# Antibody Fv designs against a Streptomyces DUF7848 domain-containing protein

Target, the DUF7848 domain-containing protein: MAAWLLTPDRTGSEAIYEVECTSCLAGSGPADDDDGPAVWALRHARQTGHTGFRRIVTDFQRALAAD

Starting Fv, with heavy (HC) and light (LC) chains each numbered sequentially: VH: EVQLVESGGGLVQPGGSLRLSCATSGFDFKYFGMSWVRQPPGKALEWLGFIGDIYQGGTTEYSASVKGRFSISRDNSQSILYLQMNTLRAEDSATYYCARSFTKRGPFRYWGQGTSVTVSS VL: DIVMTQSPSSLAVSAGEKVTMSCKSSQSVYYESSENNLLAWYQQKPGQSPKLLIYWADILASGVPDRFTGSGSGTDFTLTINGVQAEDLAVYYCKQSHTLYTFGGGTKLELK

Predicted complex (target, then binder):
């Protein structure tokens, strides 16, 4: 059985970032950097008093056969 | 590093057709929406159209200025974006850019260097 | 269609000055589903492609100097450059992404 490696996909982009409030399930929407979702979470907490967030980070991997 | 490279520009007569290509690398193309934007010499940027990613089913949206004359397609296996321009007019003369927009509501994070199209008799 | 109006069309300032430019939309660009103003600012230096400066009205894109500040909401937006430098000579465009995409007409920044 050939060996396989699960590696970061070099053709994949930067990670995709999103936050979702765990109290009301409102979310920032996806961004291709972390700054927008982080600011969104802080503003949401200020406006609503909700302080819990799920941080969602999507990156991409590729399985390569080791030769 | 993300790269977008437009090609296929040139001189074309009014009423003619031209197909532009945007070769992409450095990101997983099929998961990103893409747009075409043009800029006539000395004038403002004008968005032309968007094509969605694999999750959006590759749906297209067009500006009113080009709807019915231009069509956007993509080859996800080769990571190439296309713009087919038909029934070209003098006012279509511009530098044409491709841009990565992730979602149909996203900012245009990466831009190509542009390719020039001149529509002249 | 949402029309984007930028003002002034051009301005000239000295290095080190504070610059403010306006972008107004014909309709709100606030997107309730994501609680965001879907407005971005782009810089285009002479002979170059546009560069993203700001998204969601006031989020600075990675690698952009902090002298750039976005503000506003709904229909009225402002780009501020606090301490203009020579490399800031460019045309600045706002763009809405609430309903399709619309660019403003641009504001040309010149140095005296």
């Amino acid at each position: 059985m050939a060996a396989w490696l699960l590696t970061p996909d070099r053709t994949g982009s930067e990670a995709i970032y999103e936050v979702e409030c765990t109290s009301c399930l409102a979310g920032s929407g996806p961004a291709d950097d972390d700054d927008g979702p982080a600011v969104w979470a802080l503003r949401h907490a200020r406006q609503t008093g909700h302080t819990g967030f799920r941080r969602i980070v999507t990156d991409f991997q590729r399985a390569l056969a080791a030769d | 590093e993300v790269q977008l490279v437009e090609s296929g520009g040139g001189l074309v007569q009014p009423g003619g057709s031209l197909r532009l290509s945007c070769a992409t690398s450095g990101f997983d193309f099929k998961y990103f929406g893409m747009s075409w934007v043009r800029q006539p010499p000395g004038k403002a940027l004008e968005w032309l159209g968007f094509i969605g990613d694999i999750y959006q089913g590759g749906t297209t949206e067009y500006s009113a200025s080009v709807k019915g004359r231009f069509s956007i397609s993509r080859d996800n296996s080769q990571s190439i974006l296309y713009l087919q321009m038909n029934t070209l007019r003098a006012e279509d003369s511009a530098t044409y850019y491709c841009a990565r927009s992730f979602t149909k509501r996203g900012p245009f994070r990466y831009w190509g260097q542009g390719t020039s199209v001149t529509v002249s008799s | 269609d949402i029309v984007m109006t930028q003002s002034p069309s051009s301005l000239a300032v000295s290095a080190g000055e504070k610059v403010t430019m306006s972008c107004k939309s014909s309709q709100s660009v606030y997107y309730e589903s994501s609680e965001n103003n879907l407005l971005a600012w782009y810089q285009q230096k002479p002979g170059q492609s546009p560069k993203l400066l700001i998204y969601w009205a006031d989020i600075l894109a990675s690698g952009v100097p902090d002298r750039f500040t976005g503000s506003g909401s709904g229909t009225d937006f402002t780009l501020t450059i606090n301490g203009v430098q020579a490399e800031d000579l460019a045309v600045y465009y706002c763009k809405q992404s609430h309903t399709l995409y619309t660019f403003g007409g641009g504001t040309k920044l010149e140095l005296k």

All structures and outcomes here come from a structure prediction model, and nothing was measured in the lab.

## 1. HC Arg100Phe and LC Ile59Val

With HC Arg100Phe and LC Ile59Val, the design ranks far lower than the starting Fv. Arg100, in CDR-H3, forms salt bridges with target Glu14 and Asp32, which phenylalanine cannot make. Valine shortens the CDR-L2 side chain that rests on target Asp35, Gly36 and Val39. The model cannot place this variant reliably, and either loss could be responsible. The starting Fv remains the running best.

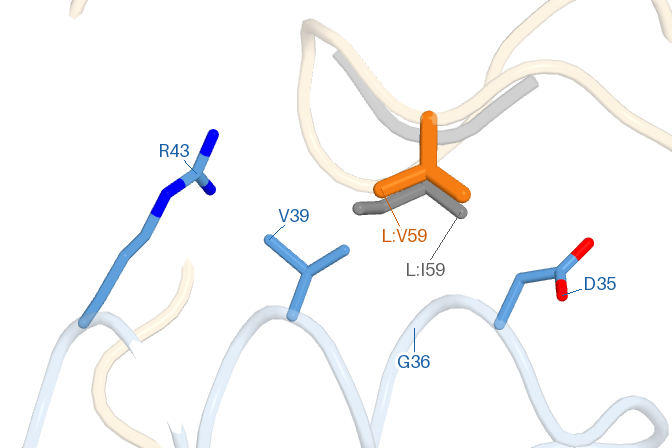
LC Ile59Val is laid onto the earlier pose near target Asp35, Gly36, Val39 and Arg43, with the old side chain gray, the new one orange and target residues blue. Each close-up shows one of several predicted models, with close polar atoms joined by dashes; the text follows the consensus of the predictions, so the two can differ.

## 2. LC Asn36Tyr and LC Tyr55Lys

Combining LC Asn36Tyr with LC Tyr55Lys greatly reduces predicted binding. Asn36, in CDR-L1, hydrogen-bonds to the backbone of target Ser28. Framework Tyr55 lies against target Asp33 and Gly36, hydrogen-bonding to Asp33 and the Gly36 backbone. Lysine might suit this acidic patch by charge, but it lacks the flat ring and hydroxyl. No dependable pose emerges, and neither substitution is kept.

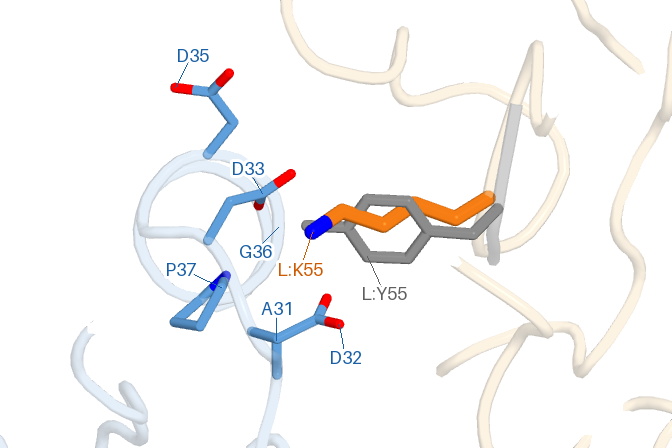
LC Tyr55Lys is overlaid on the earlier pose near target Ala31, Asp33 and Gly36.

## 3. HC Gly26Leu and HC Arg109Ile

The pair HC Gly26Leu and HC Arg109Ile makes the modelled interface deteriorate sharply. Gly26, in CDR-H1, only grazes target Thr11, Gly12 and Ser13, while Arg109, in CDR-H3, forms salt bridges with target Asp32 and Asp33. Isoleucine removes that charge pairing, and leucine may crowd the target loop. The pose is too uncertain to test either idea, and both are dropped.

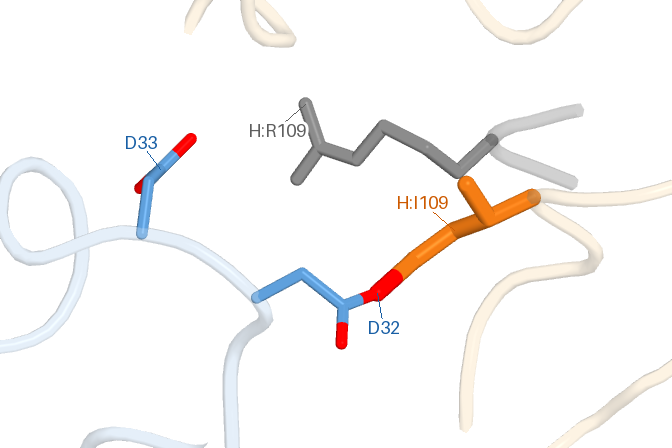
HC Arg109Ile is shown with target Asp32 and Asp33.

## 4. HC Tyr31Ala and HC Arg100Tyr

Predicted affinity is much lower with HC Tyr31Ala and HC Arg100Tyr. Alanine removes the CDR-H1 ring that sits against target Phe60, and tyrosine cannot reproduce arginine's salt bridges to target Glu14 and Asp32. The variant has no trustworthy pose, so the starting Fv stands.

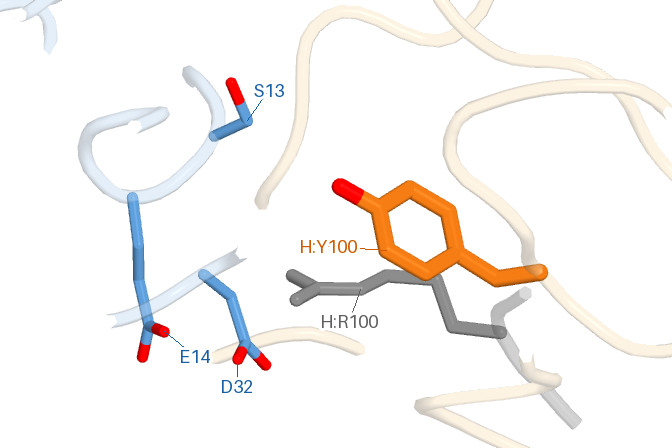
HC Arg100Tyr appears beside target Ser13, Glu14 and Asp32.

## 5. HC Phe32Trp and LC Ile59Leu

A design carrying HC Phe32Trp and LC Ile59Leu is inferior by the score. Phe32, in CDR-H1, has no stable target contact in the starting Fv, so a larger ring might act indirectly, through the loop's shape. Leucine moves the branch point of the side chain facing target Asp35, Gly36 and Val39. With no reliable pose, the cause is unresolved, and both are discarded.

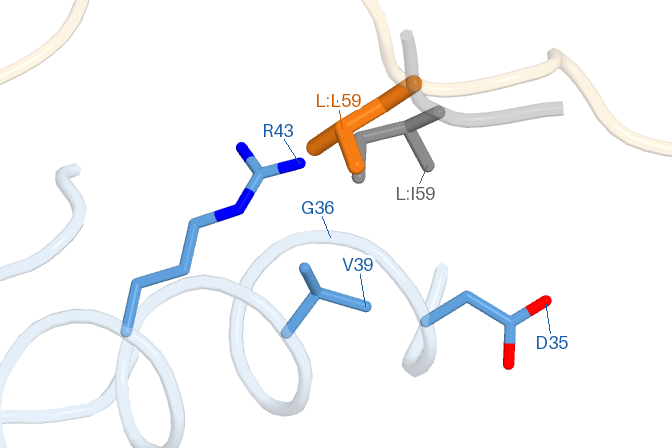
LC Ile59Leu is drawn with target Asp35, Gly36, Val39 and Arg43.

## 6. HC Arg100Asn and LC Trp56Leu

HC Arg100Asn together with LC Trp56Leu ranks far lower. Asparagine is polar but has neither arginine's reach nor its charge. Trp56, in CDR-L2, spreads across target Ser28, Ala31, Gly36 and Pro37, a surface of small residues that leucine probably covers less well. The model settles on no convincing pose, and the running best is unchanged.

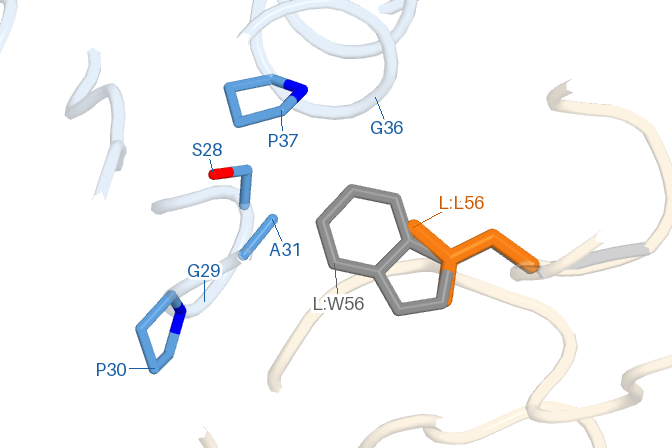
LC Trp56Leu is placed on the earlier pose near target Ser28, Ala31, Gly36 and Pro37.

## 7. HC Asp28Ala and HC Tyr31His

With HC Asp28Ala and HC Tyr31His, both in CDR-H1, the modelled interface improves. Asp28 holds a negative charge close to target Asp9, whereas alanine is neutral and packs against target Phe60. His31 preserves the ring contact with Phe60, and framework HC Ser79 gains a hydrogen bond to target Arg10. Relief of charge repulsion is a plausible reason, although the substitutions are not tested separately. Both enter the running best.

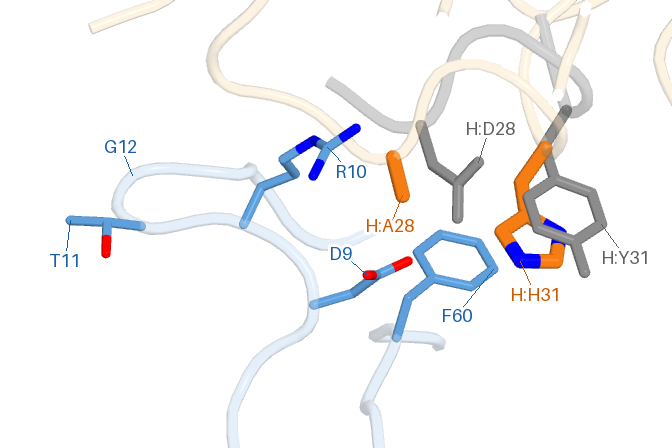
HC Asp28Ala and HC Tyr31His are shown with target Asp9, Arg10 and Phe60.

## 8. HC Phe27Trp and HC Tyr110Asn

Adding HC Phe27Trp and HC Tyr110Asn reduces predicted binding severely. Tyr110, in CDR-H3, both leans on and hydrogen-bonds to target Glu14, while the shorter asparagine makes no lasting contact. Trp27 touches target Ser13, and its backbone bonds to target Thr11 where Phe27 bonds to Arg10.

Elsewhere, HC Phe32 and Thr103 gain packing on target Ser13 and Pro30 respectively, but the bond from HC Ser79 to target Arg10 and the salt bridge from HC Arg100 to target Asp32 disappear. The new packing apparently cannot offset the polar losses, and the pair is set aside.

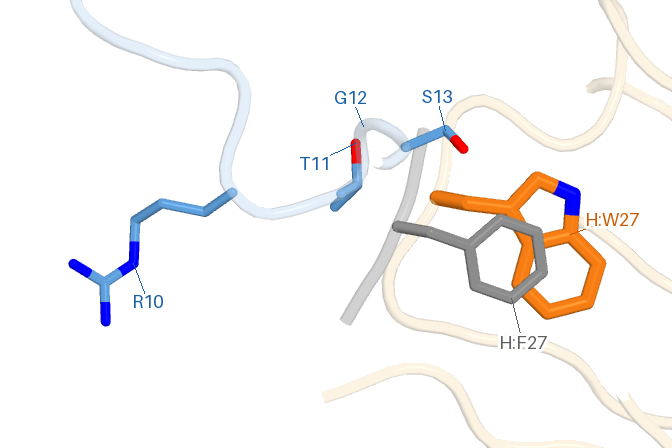
HC Phe27Trp is shown alongside target Arg10, Thr11, Gly12 and Ser13.

## 9. HC Phe102Leu

HC Phe102Leu alone gives higher predicted affinity. In the running best, this CDR-H3 phenylalanine contacts target Pro30 and Ala31. Leucine keeps both and also meets target Ile16, suggesting that a branched aliphatic side chain fits this nonpolar patch better than a rigid ring. Leu102 is carried forward.

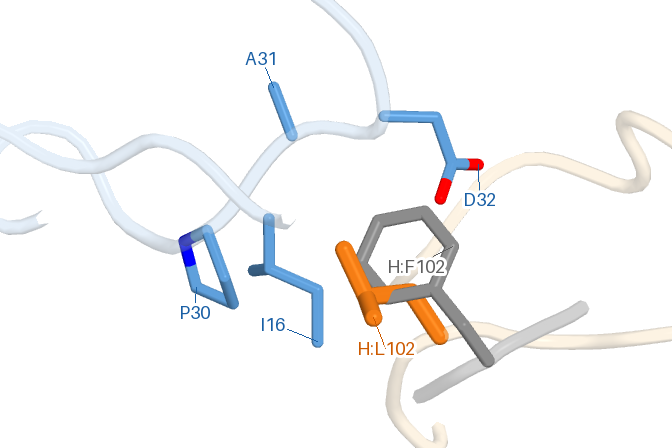
HC Phe102Leu is drawn with target Ile16, Pro30, Ala31 and Asp32.

## 10. LC Ser34Asn and LC Tyr55Lys

The design with LC Ser34Asn and LC Tyr55Lys is far inferior by the score. Ser34, in CDR-L1, makes a backbone hydrogen bond with target Trp40, which asparagine could in principle retain. Tyr55 now covers target Ala31 as well as Asp33 and Gly36. As in design 2, no reliable pose is found, which casts suspicion on the shared Lys55. Neither substitution is adopted here.

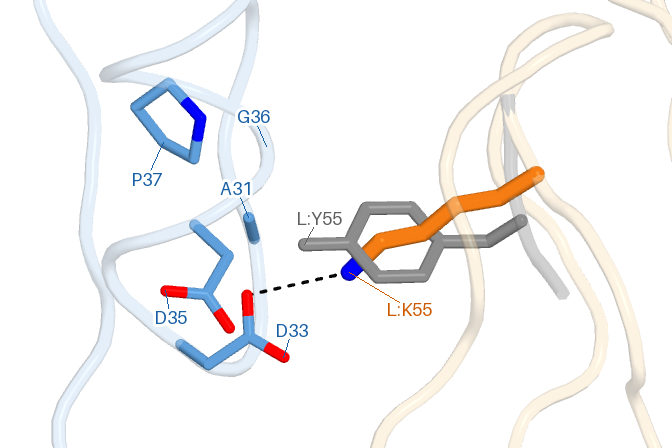
LC Tyr55Lys appears with target Ala31, Asp33 and Gly36.

## 11. LC Ser33Lys and LC Ser34Thr

LC Ser33Lys with LC Ser34Thr leaves predicted binding essentially unchanged. Serine and lysine at position 33 both merely brush target Gly27. Thr34 keeps the backbone bond to target Trp40 and adds packing on Ser28, without evident benefit. This part of CDR-L1 seems tolerant, and the running best keeps both serines.

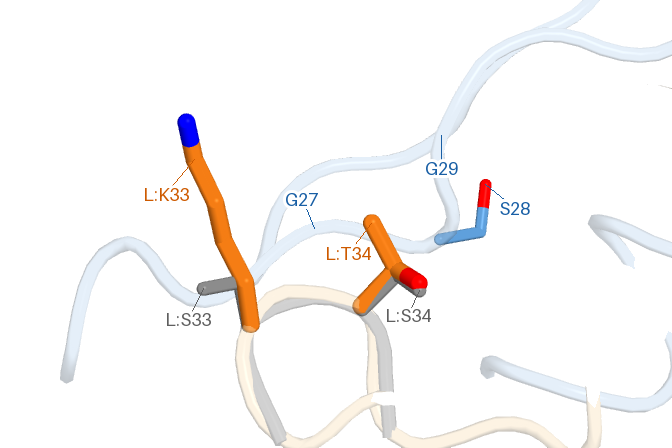
LC Ser33Lys and LC Ser34Thr are shown near target Gly27, Ser28 and Gly29.

## 12. LC Asp58Trp and LC Ser62Arg

The modelled interface deteriorates with LC Asp58Trp and LC Ser62Arg, both in CDR-L2. Asp58 forms a salt bridge with target Arg43, whereas tryptophan only rests against it. Arg62 reaches target Asp33, which serine hardly touches, but packs there without forming a salt bridge. The lost charge pair is the likelier cost, and both substitutions are dropped.

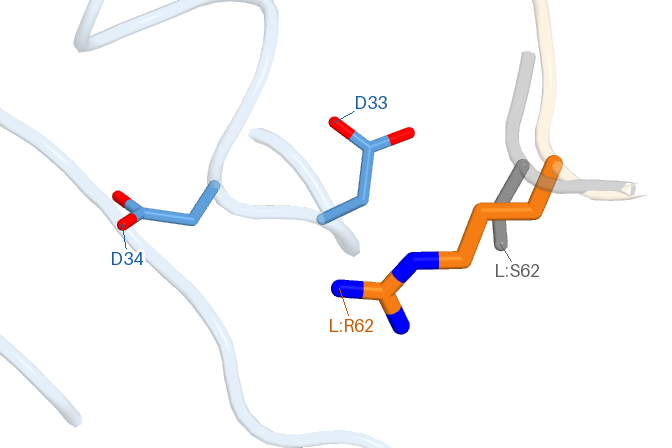
LC Ser62Arg is drawn beside target Asp33 and Asp34.

## 13. HC Arg100Tyr and HC Leu102Met

Pairing HC Arg100Tyr with HC Leu102Met lowers predicted affinity. In the running best, Arg100 hydrogen-bonds to target Ser13 and forms a salt bridge with Asp32. Tyrosine packs against and hydrogen-bonds to Asp32 but loses the Ser13 bond and the charge. Met102 retains leucine's contacts and extends to Asp32, and LC Trp56 picks up target Pro30. The extra packing seems a poor exchange for arginine's interactions, and the pair is not kept.

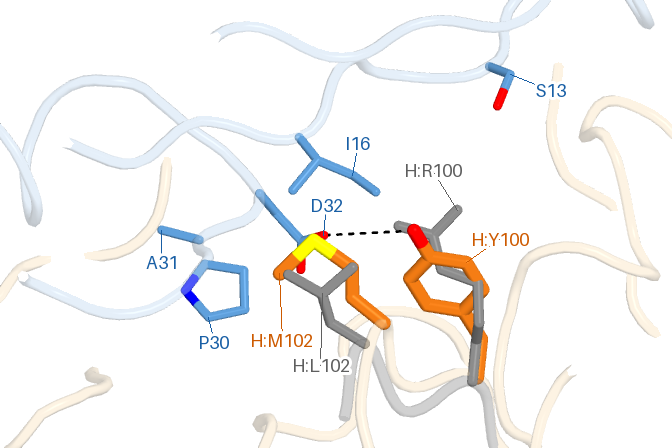
HC Arg100Tyr and HC Leu102Met are shown with target Ser13, Ile16, Pro30 and Asp32.

## 14. LC Glu32Ser

With LC Glu32Ser, the design ranks about level with the running best. Neither side chain at this CDR-L1 position engages the target consistently, which probably explains why removing the charge matters little. Glu32 stays.

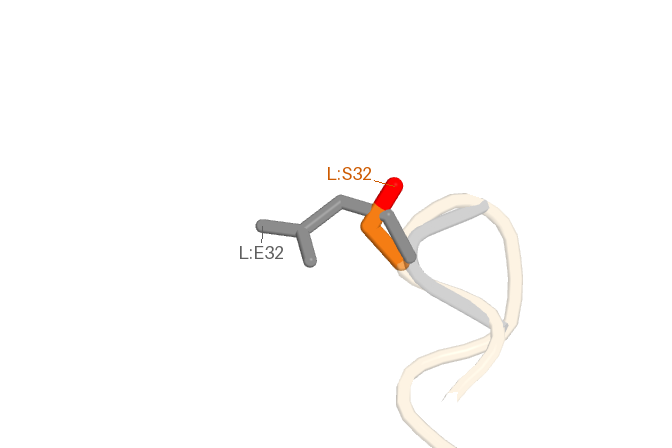
LC Glu32Ser is shown with no target residue close enough to draw.

## 15. HC Phe32Pro and HC Arg100Lys

Predicted binding is reduced by HC Phe32Pro plus HC Arg100Lys. Phe32 by now packs against target Ile16 and Phe60, and proline loses both. Lysine keeps the positive charge yet holds neither target Ser13 nor Asp32, hinting that arginine's longer, forked guanidinium side chain matters too. HC Leu102 gains contact with Asp32, but the running best remains ahead.

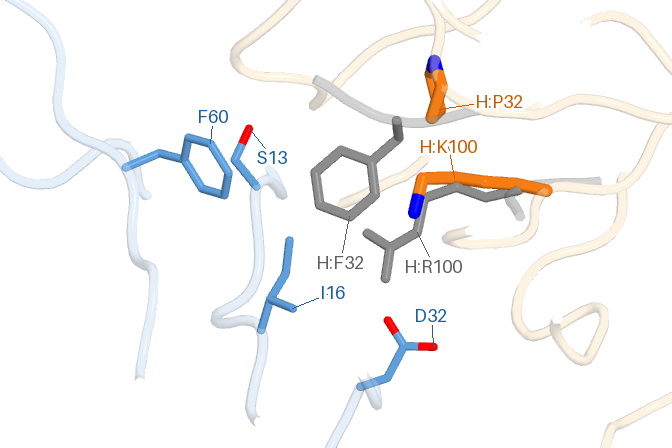
HC Phe32Pro and HC Arg100Lys appear with target Ser13, Ile16, Asp32 and Phe60.

## 16. LC Asp58Phe and LC Ser62Ala

A design with LC Asp58Phe and LC Ser62Ala ranks lower. Phenylalanine lies against target Val39 and Arg43 but gives up the Arg43 salt bridge, and HC Arg109 loses its bridge to target Asp33. Ala62, like serine, scarcely reaches Asp33. Taken with design 12, this suggests that aromatic packing cannot replace the acid at position 58. Both are discarded.

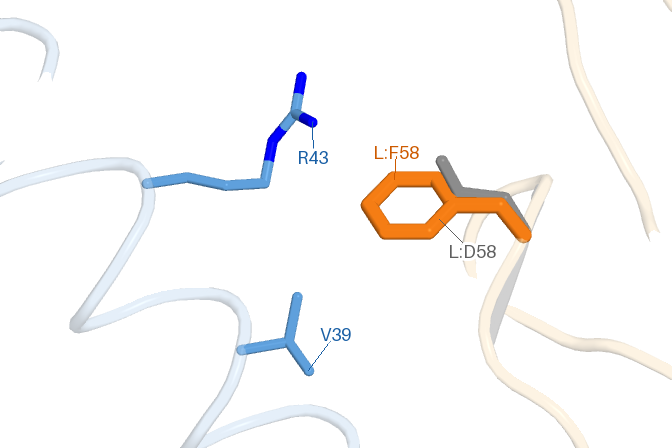
LC Asp58Phe is drawn with target Val39 and Arg43.

## 17. HC Lys30Glu and LC Ser34Asn

HC Lys30Glu combined with LC Ser34Asn is superior by the score. Lys30, in CDR-H1, has no steady partner, while glutamate forms salt bridges with target Arg10 and Arg62, despite lying near Asp9. Asn34 keeps the backbone bond to target Trp40, packs on Ser28 and hydrogen-bonds to the Gly27 backbone. These gains appear to outweigh the loss of the bridge from HC Arg109 to target Asp33, though their separate shares are unknown.

Both substitutions join the running best. Asn34's presence here further points to Lys55 as the problem in design 10.

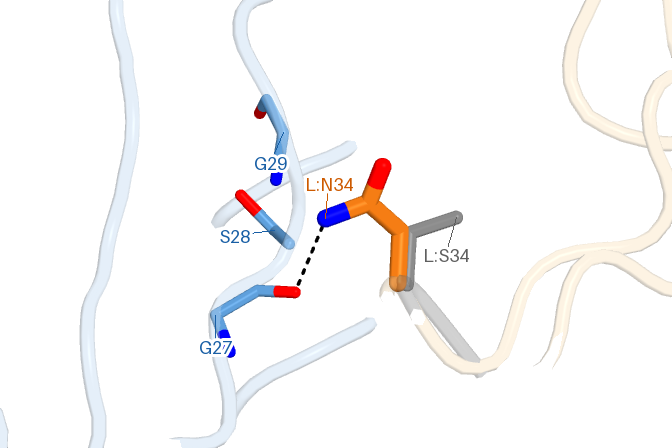
LC Ser34Asn is shown near target Gly27, Ser28 and Gly29.

## What the predictions favor

Design 17 is the best overall, ranking far higher than the starting Fv with a confidently modelled interface. It carries HC Asp28Ala, Lys30Glu, Tyr31His and Phe102Leu, plus LC Ser34Asn.

Final sequence: VH: EVQLVESGGGLVQPGGSLRLSCATSGFAFEHFGMSWVRQPPGKALEWLGFIGDIYQGGTTEYSASVKGRFSISRDNSQSILYLQMNTLRAEDSATYYCARSLTKRGPFRYWGQGTSVTVSS VL: DIVMTQSPSSLAVSAGEKVTMSCKSSQSVYYESNENNLLAWYQQKPGQSPKLLIYWADILASGVPDRFTGSGSGTDFTLTINGVQAEDLAVYYCKQSHTLYTFGGGTKLELK

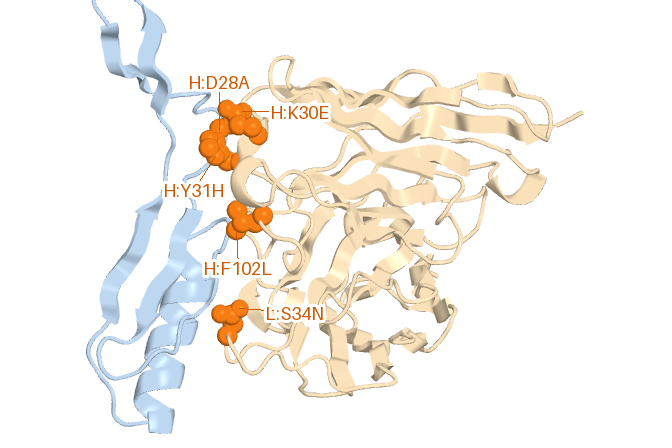
The whole final complex is shown with the target pale blue, the binder pale orange and the side chains that differ from the start as orange spheres.

On the heavy chain, the predictions favor arginines at 100 and 109 facing target Asp32 and Glu14, with Tyr110 also holding Glu14. Leucine at 102 suits the target's Ile16, Pro30 and Ala31 patch, the only gain traced to a single substitution. Around target Phe60, they favor a small neutral residue at HC 28 and rings at 31 and 32. An acid at HC 30 can pair with target Arg10 and Arg62.

On the light chain, the favored residues are the aromatics Tyr55 and Trp56, with Ile59 beside them, over the surface around target Gly36, and an acid at 58 opposite target Arg43. Asn34 and Asn36 bond to the target backbone at Gly27 and Ser28, while Glu35 engages target Trp40 and His44. LC 32 and 33 appear tolerant of change.

Most of these preferences are inferred from paired substitutions. With that caveat, the predictions argue against replacing HC Arg100 even with lysine, putting lysine at LC 55, trading salt bridges for bulk, or placing an acid near target Asp9 without a basic partner.